# Reading a nanobody interface on an FAD-binding oxidoreductase

A lone tryptophan, carried on a loop, sits among the mostly helical residues of a surface patch on an FAD-binding oxidoreductase from Gammaproteobacteria. This enzyme is the target, and the binder is a nanobody (VHH). Every structure and outcome here is computed rather than measured.

Target sequence: MANEESQLADFTTDGCSMFPDGTNEQPTLWRHCCVAHDFSYWQGGTYQQRKLADKALRLCLAEVDLPSLGSMMEIGVRLGGSPYFPTPFRWGYGWPYMRGYKALTEQELVKVAEKAPSNLKDY

Starting binder: QVQLQESGGGLVQAGGSLRLSCTTSGFTFSIYAMSWFRQAPGEEREFVGAINSNGSRTDYADSVKGRFTISRDNAKNTFYLQMNSLKTEDTAVYYCAKDFASYYSRDRDDVDYWGQGTQVTVSS

Here is the predicted structure of the unmutated complex.
């Protein structure tokens, strides 16, 4: 029980969960937005940090000239990304389930830095 | 541990230029947005400008547009503010700020970590 720090899984992503990564003509047009969002979700944190990650998804879509899609996707991830649902895309999915909304400790931040990808473009 | 260390502040005459640097450690710099804020005595911290994680998008407060330029060097984990045509109203403590996400917000309440600040004083 004491010193049972949660193990952080390796970062994985399959782009946009339950949603296309782009159009038929440009099949990965907004994949990078979803990958960045998955990175935030993988590491988890507080409820406010989840709201910021979801807002960043919307802003990323606005940058590719799809602000309405970005707003719709933000609503979707706010509803579907609860850490209290044991999905592979939940807030904090890099950690064991049942974490909820917990600020990362200093030791956990070190683990995130050690396992973080050097570049999200590789995904 | 996350560390943000500003440098390059000092005293400069109005019309002059100054370049601030923010060196970072303890996190994967290349995947987070970064921002500059400033605070004059008796004022709240105000947004100066920001850059997204890959450097493709920048944003600036209206009061500094055209005079200040933000850049980042992800290979060196360093974030910069080039300040030109400085005015006495630019006098403030300048703070480097790490965002939680890869895209920035202009809101100081969205900042994940703050640097210690560096003083910039513009004399007439």
């Amino acid at each position: 029980m004491a010193n049972e720090e949660s193990q952080l899984a390796d970062f994985t992503t399959d782009g946009c969960s339950m949603f296309p990564d782009g159009t038929n003509e440009q099949p990965t047009l907004w994949r990078h937005c979803c990958v960045a969002h998955d990175f935030s979700y993988w590491q988890g944190g507080t409820y406010q940090q989840r709201k910021l990650a979801d807002k960043a998804l919307r802003l990323c879509l606005a940058e590719v000239d799809l602000p309405s899609l970005g707003s719709m996707m933000e609503i979707g991830v706010r509803l579907g990304g609860s850490p209290y649902f044991p999905t592979p895309f939940r807030w904090g999915y890099g950690w064991p389930y049942m974490r909820g909304y917990k600020a990362l400790t200093e030791q956990e931040l070190v683990k995130v830095a050690e396992k973080a990808p050097s570049n999200l473009k590789d995904y | 541990q996350v560390q943000l260390q500003e440098s390059g502040g000092g005293l400069v005459q109005a019309g002059g230029s100054l370049r601030l640097s923010c060196t970072t450690s303890g996190f994967t710099f290349s995947i987070y947005a970064m921002s500059w804020f400033r605070q004059a005595p008796g004022e709240e911290r105000e947004f100066v400008g920001a850059i997204n994680s890959n450097g493709s998008r920048t944003d600036y407060a209206d009061s500094v547009k055209g005079r200040f330029t933000i850049s980042r060097d992800n290979a060196k984990n360093t974030f910069y503010l080039q300040m030109n045509s400085l005015k006495t109203e630019d006098t403030a403590v300048y703070y480097c700020a790490k965002d939680f996400a890869s895209y920035y917000s202009r809101d100081r309440d969205d900042v994940d970590y703050w640097g210690q600040g560096t003083q910039v004083t513009v004399s007439s």

Numbering runs sequentially along each chain and follows no antibody scheme. In the starting model, the binder's CDR3 loop sets F100 against that tryptophan, target W91, while CDR1 rests I31 and Y32 on target F39. Each round makes replacements in the binder, beginning from the best design so far.

## Round 1: I31->L, N52->S, F100->R, Y103->H

Against the starting design, these replacements are predicted to make a far poorer binder. Beforehand, I31 meets target F39, Y103 meets target E63, and N52 in CDR2 has no stable partner. F100 lies among target S40, Q43, Q49 and W91, where arginine would put a flexible, charged chain in place of a flat, nonpolar ring. That is a plausible cost, but the variant cannot be placed reliably and no replacement is tested alone.

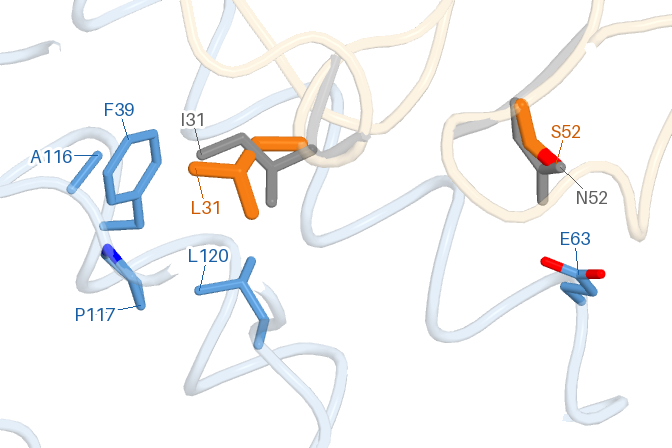
I31->L and N52->S are overlaid on the earlier pose near target F39, E63 and L120, with old side chains gray, new ones orange and target residues blue. Dashes in these pictures mark polar contacts in a single prediction; the discussion ignores those that don't recur across predictions.

## Round 2: Y32->A, N52->G, R57->H, F100->L

The expectation is that this set greatly weakens binding. Alanine lacks both the ring that Y32 lays on target F39 and the hydroxyl available to bond with target Q43. Leucine keeps position 100 nonpolar but changes its shape. In CDR2, N52 has no lasting contact and R57 only grazes target E63, so the lost aromatics are the likelier causes, although the new arrangement is uncertain.

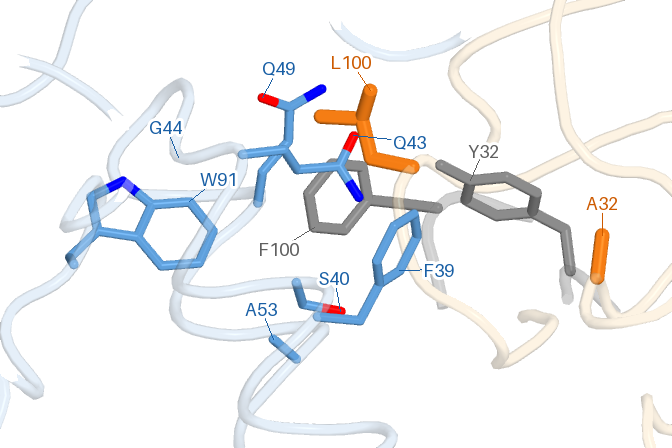
F100->L and Y32->A are overlaid on the earlier pose beside target F39, Q43, Q49 and W91.

## Round 3: F100->P

With F100->P introduced, predicted affinity falls sharply. No dependable complex emerges. Proline cannot match the reach of phenylalanine toward target S40, Q43, Q49 and W91, and it also restricts the backbone. Lost packing, a distorted CDR3 or both could account for the result.

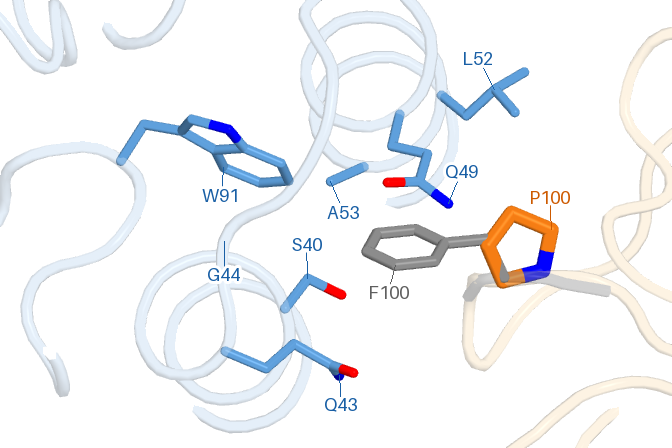
F100->P is overlaid on the earlier pose among target S40, Q43, Q49 and W91.

## Round 4: S56->Y, R57->Y, Y103->F, S105->K

Compared with the best design so far, still the start, this combination is predicted to bind much less well. Y103 loses its hydroxyl beside target E63, and CDR2 acquires bulky rings where it had little contact. S105 lightly touches target K55, so a lysine there might be repelled. The modelled placement is too uncertain to separate these effects.

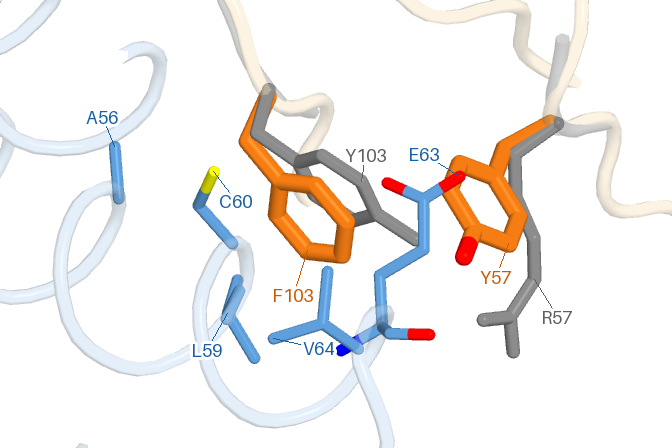
Y103->F and R57->Y are overlaid on the earlier pose near target L59, C60 and E63.

## Round 5: F27->Y, S30->D, N52->Y, Y113->F

These replacements are expected to weaken binding severely. S30 in CDR1 hydrogen-bonds to the backbone of target S118, and a charged aspartate cannot donate a bond as serine can. F27 and Y113 merely brush target A113 and L109, respectively, while N52 lacks a regular partner. Without a trustworthy structure, the cause remains open.

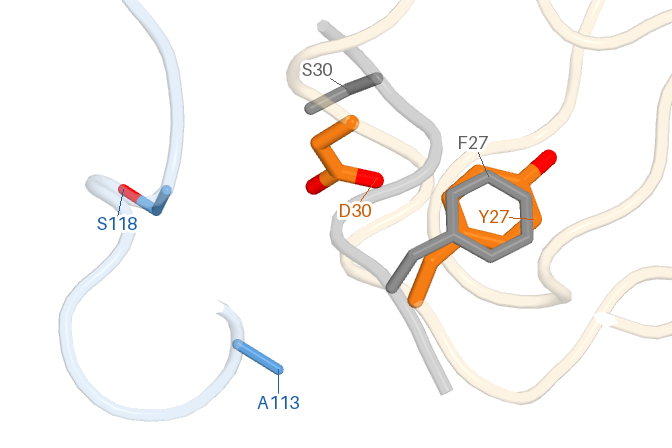
S30->D and F27->Y appear with target A113 and S118.

## Round 6: S56->P, S102->L, S105->T

With these serines replaced, computed affinity falls. S56 makes no sustained contact, and in CDR3, S102 and S105 only skim target A36 and K55. Small residues may leave the loops room to settle, but these sparse contacts do not explain the loss, and the variant's position is unresolved.

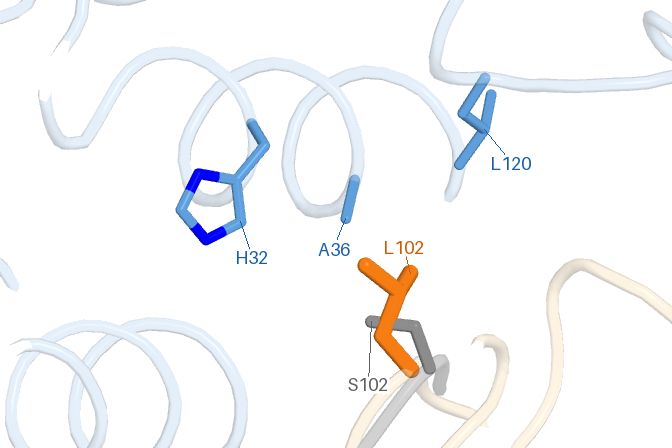
S102->L is overlaid on the earlier pose near target H32, A36 and L120.

## Round 7: F27->G, S56->N, S102->F

Against the best design so far, this set is predicted to give a far poorer binder. Glycine removes a CDR1 ring near target A113 and may loosen the loop, while position 56 has no firm contact to lose. Phenylalanine at 102 could crowd target A36, as leucine might in round 6. Neither round isolates that effect or yields a reliable complex.

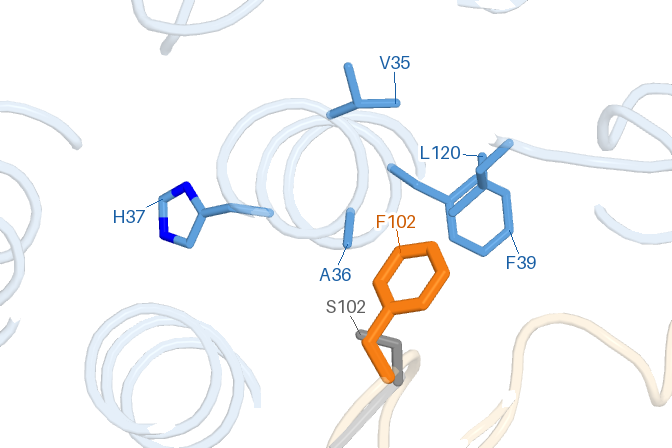
S102->F is overlaid on the earlier pose near target A36, F39 and L120.

## Round 8: I31->L, D110->R, Y113->F

The prediction is that these replacements greatly weaken binding. D110 in CDR3 lies against target L52 and forms a salt bridge with target K55, so arginine could turn attraction into repulsion. The changes beside target F39 and L109 are chemically milder. Charge reversal is thus the leading suspect, though no secure model confirms it.

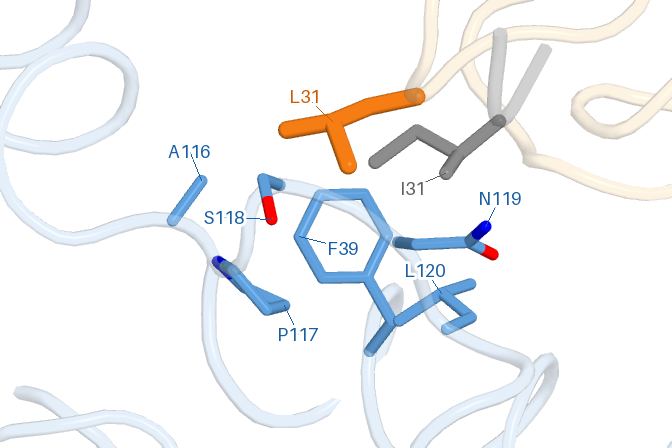
I31->L appears with target F39, P117, N119 and L120.

## Round 9: S30->T, Y32->L, Y103->F

With this trio introduced, predicted affinity drops steeply. Threonine retains a hydroxyl near target S118, whereas phenylalanine removes one near target E63. Leucine at 32 offers neither a ring for target F39 nor a side-chain hydrogen bond for target Q43. The new contacts are uncertain, and the starting design remains the best so far.

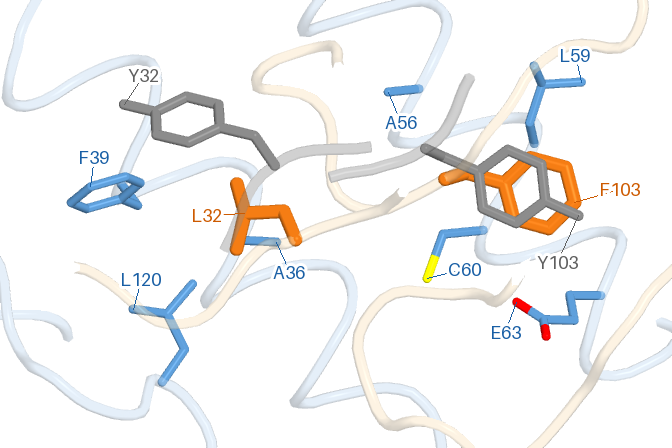
Y103->F and Y32->L appear with target F39, C60 and E63.

## Round 10: I31->L

Against the starting design, I31->L alone is predicted to make a better binder. Leucine keeps the contact with target F39 and also reaches target loop residues N119 and L120. Elsewhere, binder R57 settles against target E63.

Leucine and isoleucine are the same size, but leucine branches farther from the backbone, which may suit the space between helix and loop. The losses in rounds 1 and 8 therefore probably arise from the accompanying replacements. L31 is carried forward.

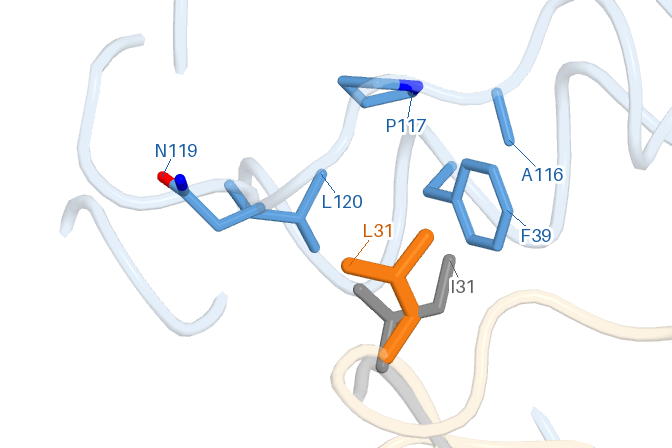
I31->L appears with target F39, N119 and L120.

## Round 11: N52->R, D99->S, A101->V

Together, these replacements are expected to strengthen binding. N52, by now just grazing target E63, becomes an arginine with the length and charge to form a salt bridge there. In CDR3, A101 only brushes target S40, L52 and A56, whereas valine fits against the nonpolar target residues L52 and A53. Position 99 sheds a charge and gains a faint contact with target L52. The credit cannot be divided, and all three are kept.

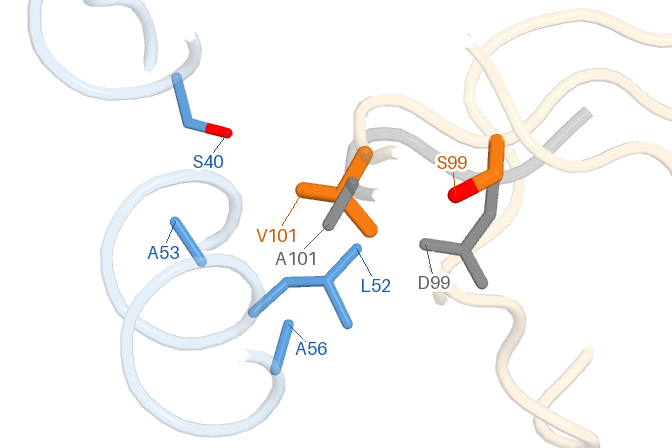
A101->V and D99->S appear with target S40, L52, A53 and A56.

## Round 12: S53->V, N54->S, Y103->L, S105->G

With this set introduced, predicted affinity rises. Y103 at this stage rests on target A56 and C60, and the smaller leucine lies against target A36 and C60. Glycine gives up the light touch of S105 on target L52, while CDR2 positions 53 and 54 have no stable contact before or after.

Neighbouring residues also change partners: binder Y104 now meets target K55 and L59, and binder D107 forms a salt bridge with that lysine. Smaller side chains may let CDR3 reseat itself, apparently outweighing the loss of the bond from S30 to target S118 and the contact of F100 with target Q43. All four replacements are carried forward.

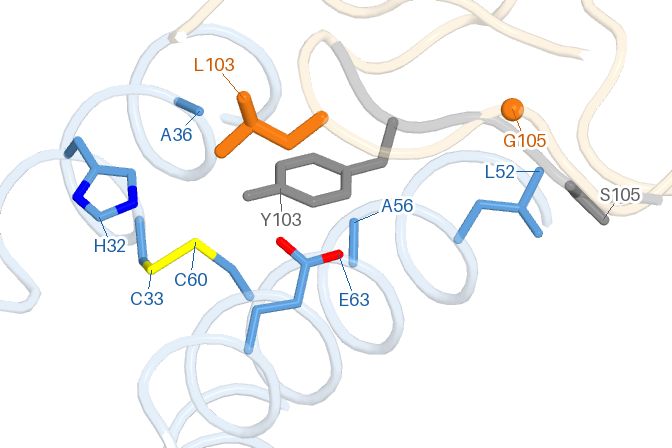
Y103->L and S105->G appear with target A36, L52, A56 and C60.

## Round 13: L31->I, R52->N, F100->Y, L103->F

Against the best design so far, this combination is predicted to leave a far poorer binder. Asparagine removes the charge that pairs with target E63. The other changes alter L31 against target F39, P117, N119 and L120, F100 beside target W91, and L103 against target A36 and C60. The variant has no convincing placement, so blame cannot be assigned.

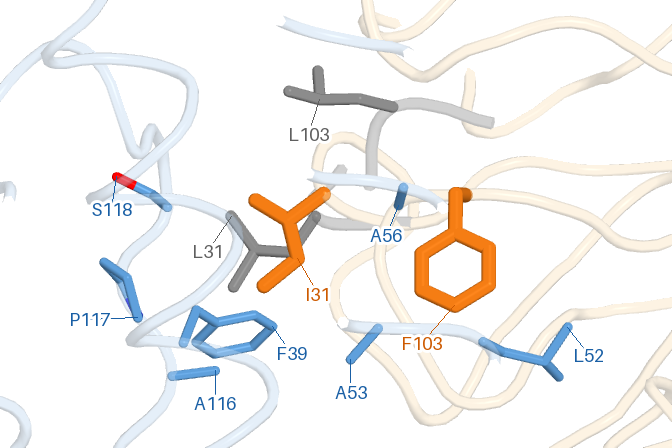
L31->I and L103->F appear with target F39, A56 and P117.

## Round 14: L31->I, F100->Y, L103->F

The expectation is that these replacements greatly weaken binding, even with R52 retained. Isoleucine keeps target F39 but loses the neighbouring loop, consistent with round 10. Phenylalanine at 103 leaves target A36 and lies on target L59, C60 and E63. Binder Y32 and Y104 lose their packing on target Q43 and K55, respectively.

There are gains as well. Y100 keeps its predecessor's partners, reaches target Q43 and hydrogen-bonds to the backbone of target G44, and S30 recovers its bond to target S118. Added hydrogen bonds seem unable to offset the altered packing, though the tyrosine's own effect is unknown.

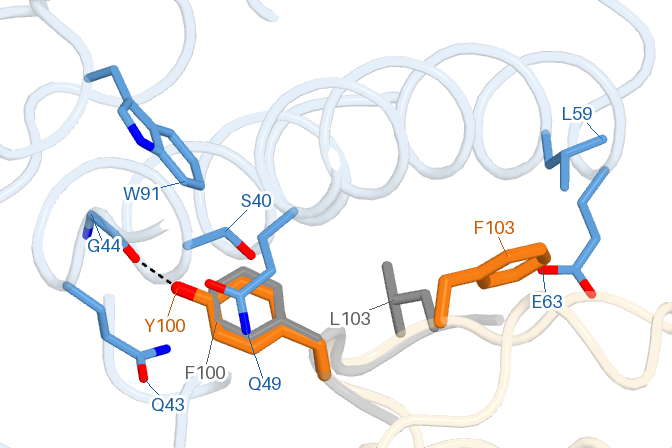
F100->Y and L103->F appear with target G44, L59, E63 and W91.

## Round 15: D110->G

With D110->G introduced, predicted affinity holds about steady. Glycine loses the salt bridge to target K55 and most contact with target L52. Binder Q1 loses a backbone hydrogen bond to target E106 and V101 leaves target A56, while Y113 gains packing on target L109.

Binder D107 may already satisfy the lysine. That pairing was absent going into round 8, and removing a charge is gentler than reversing it. The best design so far keeps D110.

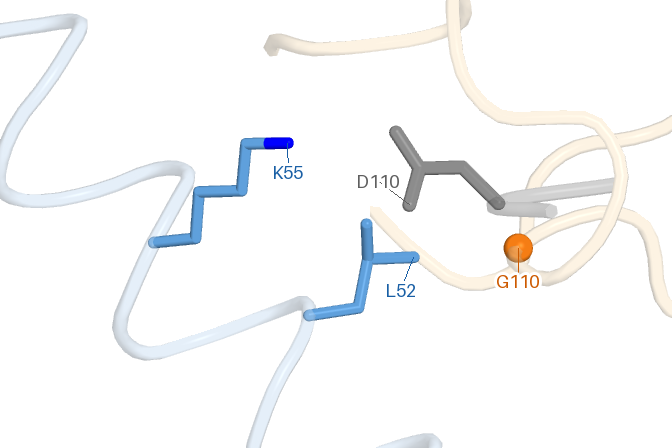
D110->G appears with target L52 and K55.

## Round 16: Y32->I

Against the best design so far, Y32->I is predicted to give a much poorer binder. Tyrosine lies against target F39 and Q43 and hydrogen-bonds to the latter, whereas the isoleucine variant cannot be positioned with confidence. Nonpolar bulk alone appears insufficient here, an inference that also fits alanine and leucine in rounds 2 and 9.

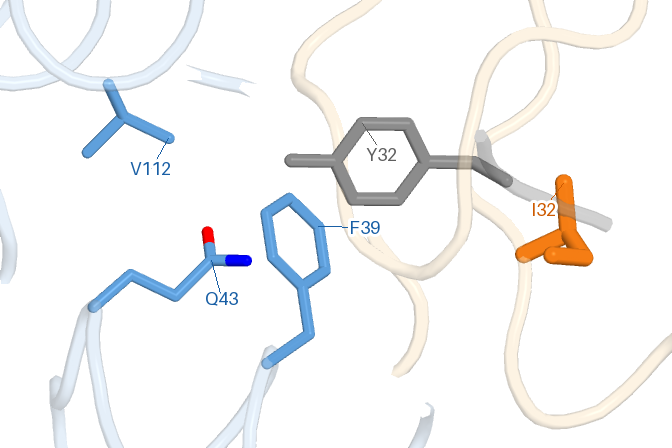
Y32->I appears with target F39, Q43 and V112.

## What this target wants from a binder

The best design overall comes from round 12 and is predicted to bind far better than the start, with a confidently modelled interface. It carries I31->L, N52->R, S53->V, N54->S, D99->S, A101->V, Y103->L and S105->G.

Final binder: QVQLQESGGGLVQAGGSLRLSCTTSGFTFSLYAMSWFRQAPGEEREFVGAIRVSGSRTDYADSVKGRFTISRDNAKNTFYLQMNSLKTEDTAVYYCAKSFVSLYGRDRDDVDYWGQGTQVTVSS

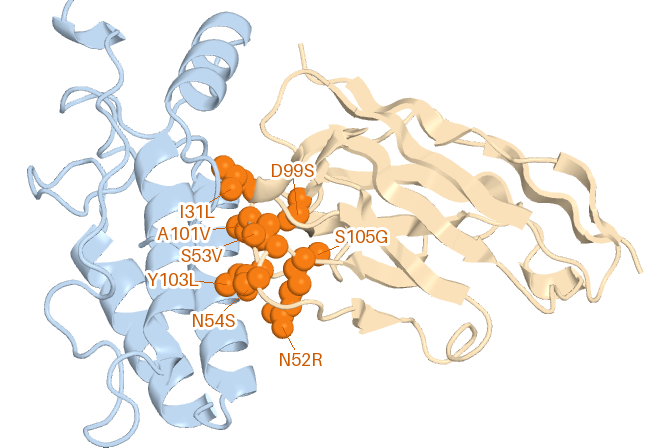
The whole final complex shows the target in pale blue and the binder in pale orange, with side chains that differ from the start as orange spheres.

The predictions favor two aromatic anchors on the binder: Y32 against target F39 and Q43, and F100 against target S40, Q49 and W91. They also favor leucine at 31, spanning target F39 and the loop around target L120. Single replacements support these three choices.

On evidence from grouped replacements, they favor arginine at 52 opposite target E63, and medium-sized aliphatic side chains on the helical surface: V101 against target L52, A53 and A56, and L103 against target A36 and C60. Binder Y104 and an acidic partner suit target K55, although D110 appears dispensable once D107 fills that role.

The predictions argue against an aliphatic residue at binder position 32, proline at 100 and a return to isoleucine at 31. Less certainly, they discourage bulk at 102, phenylalanine at 103 and positive charge facing target K55.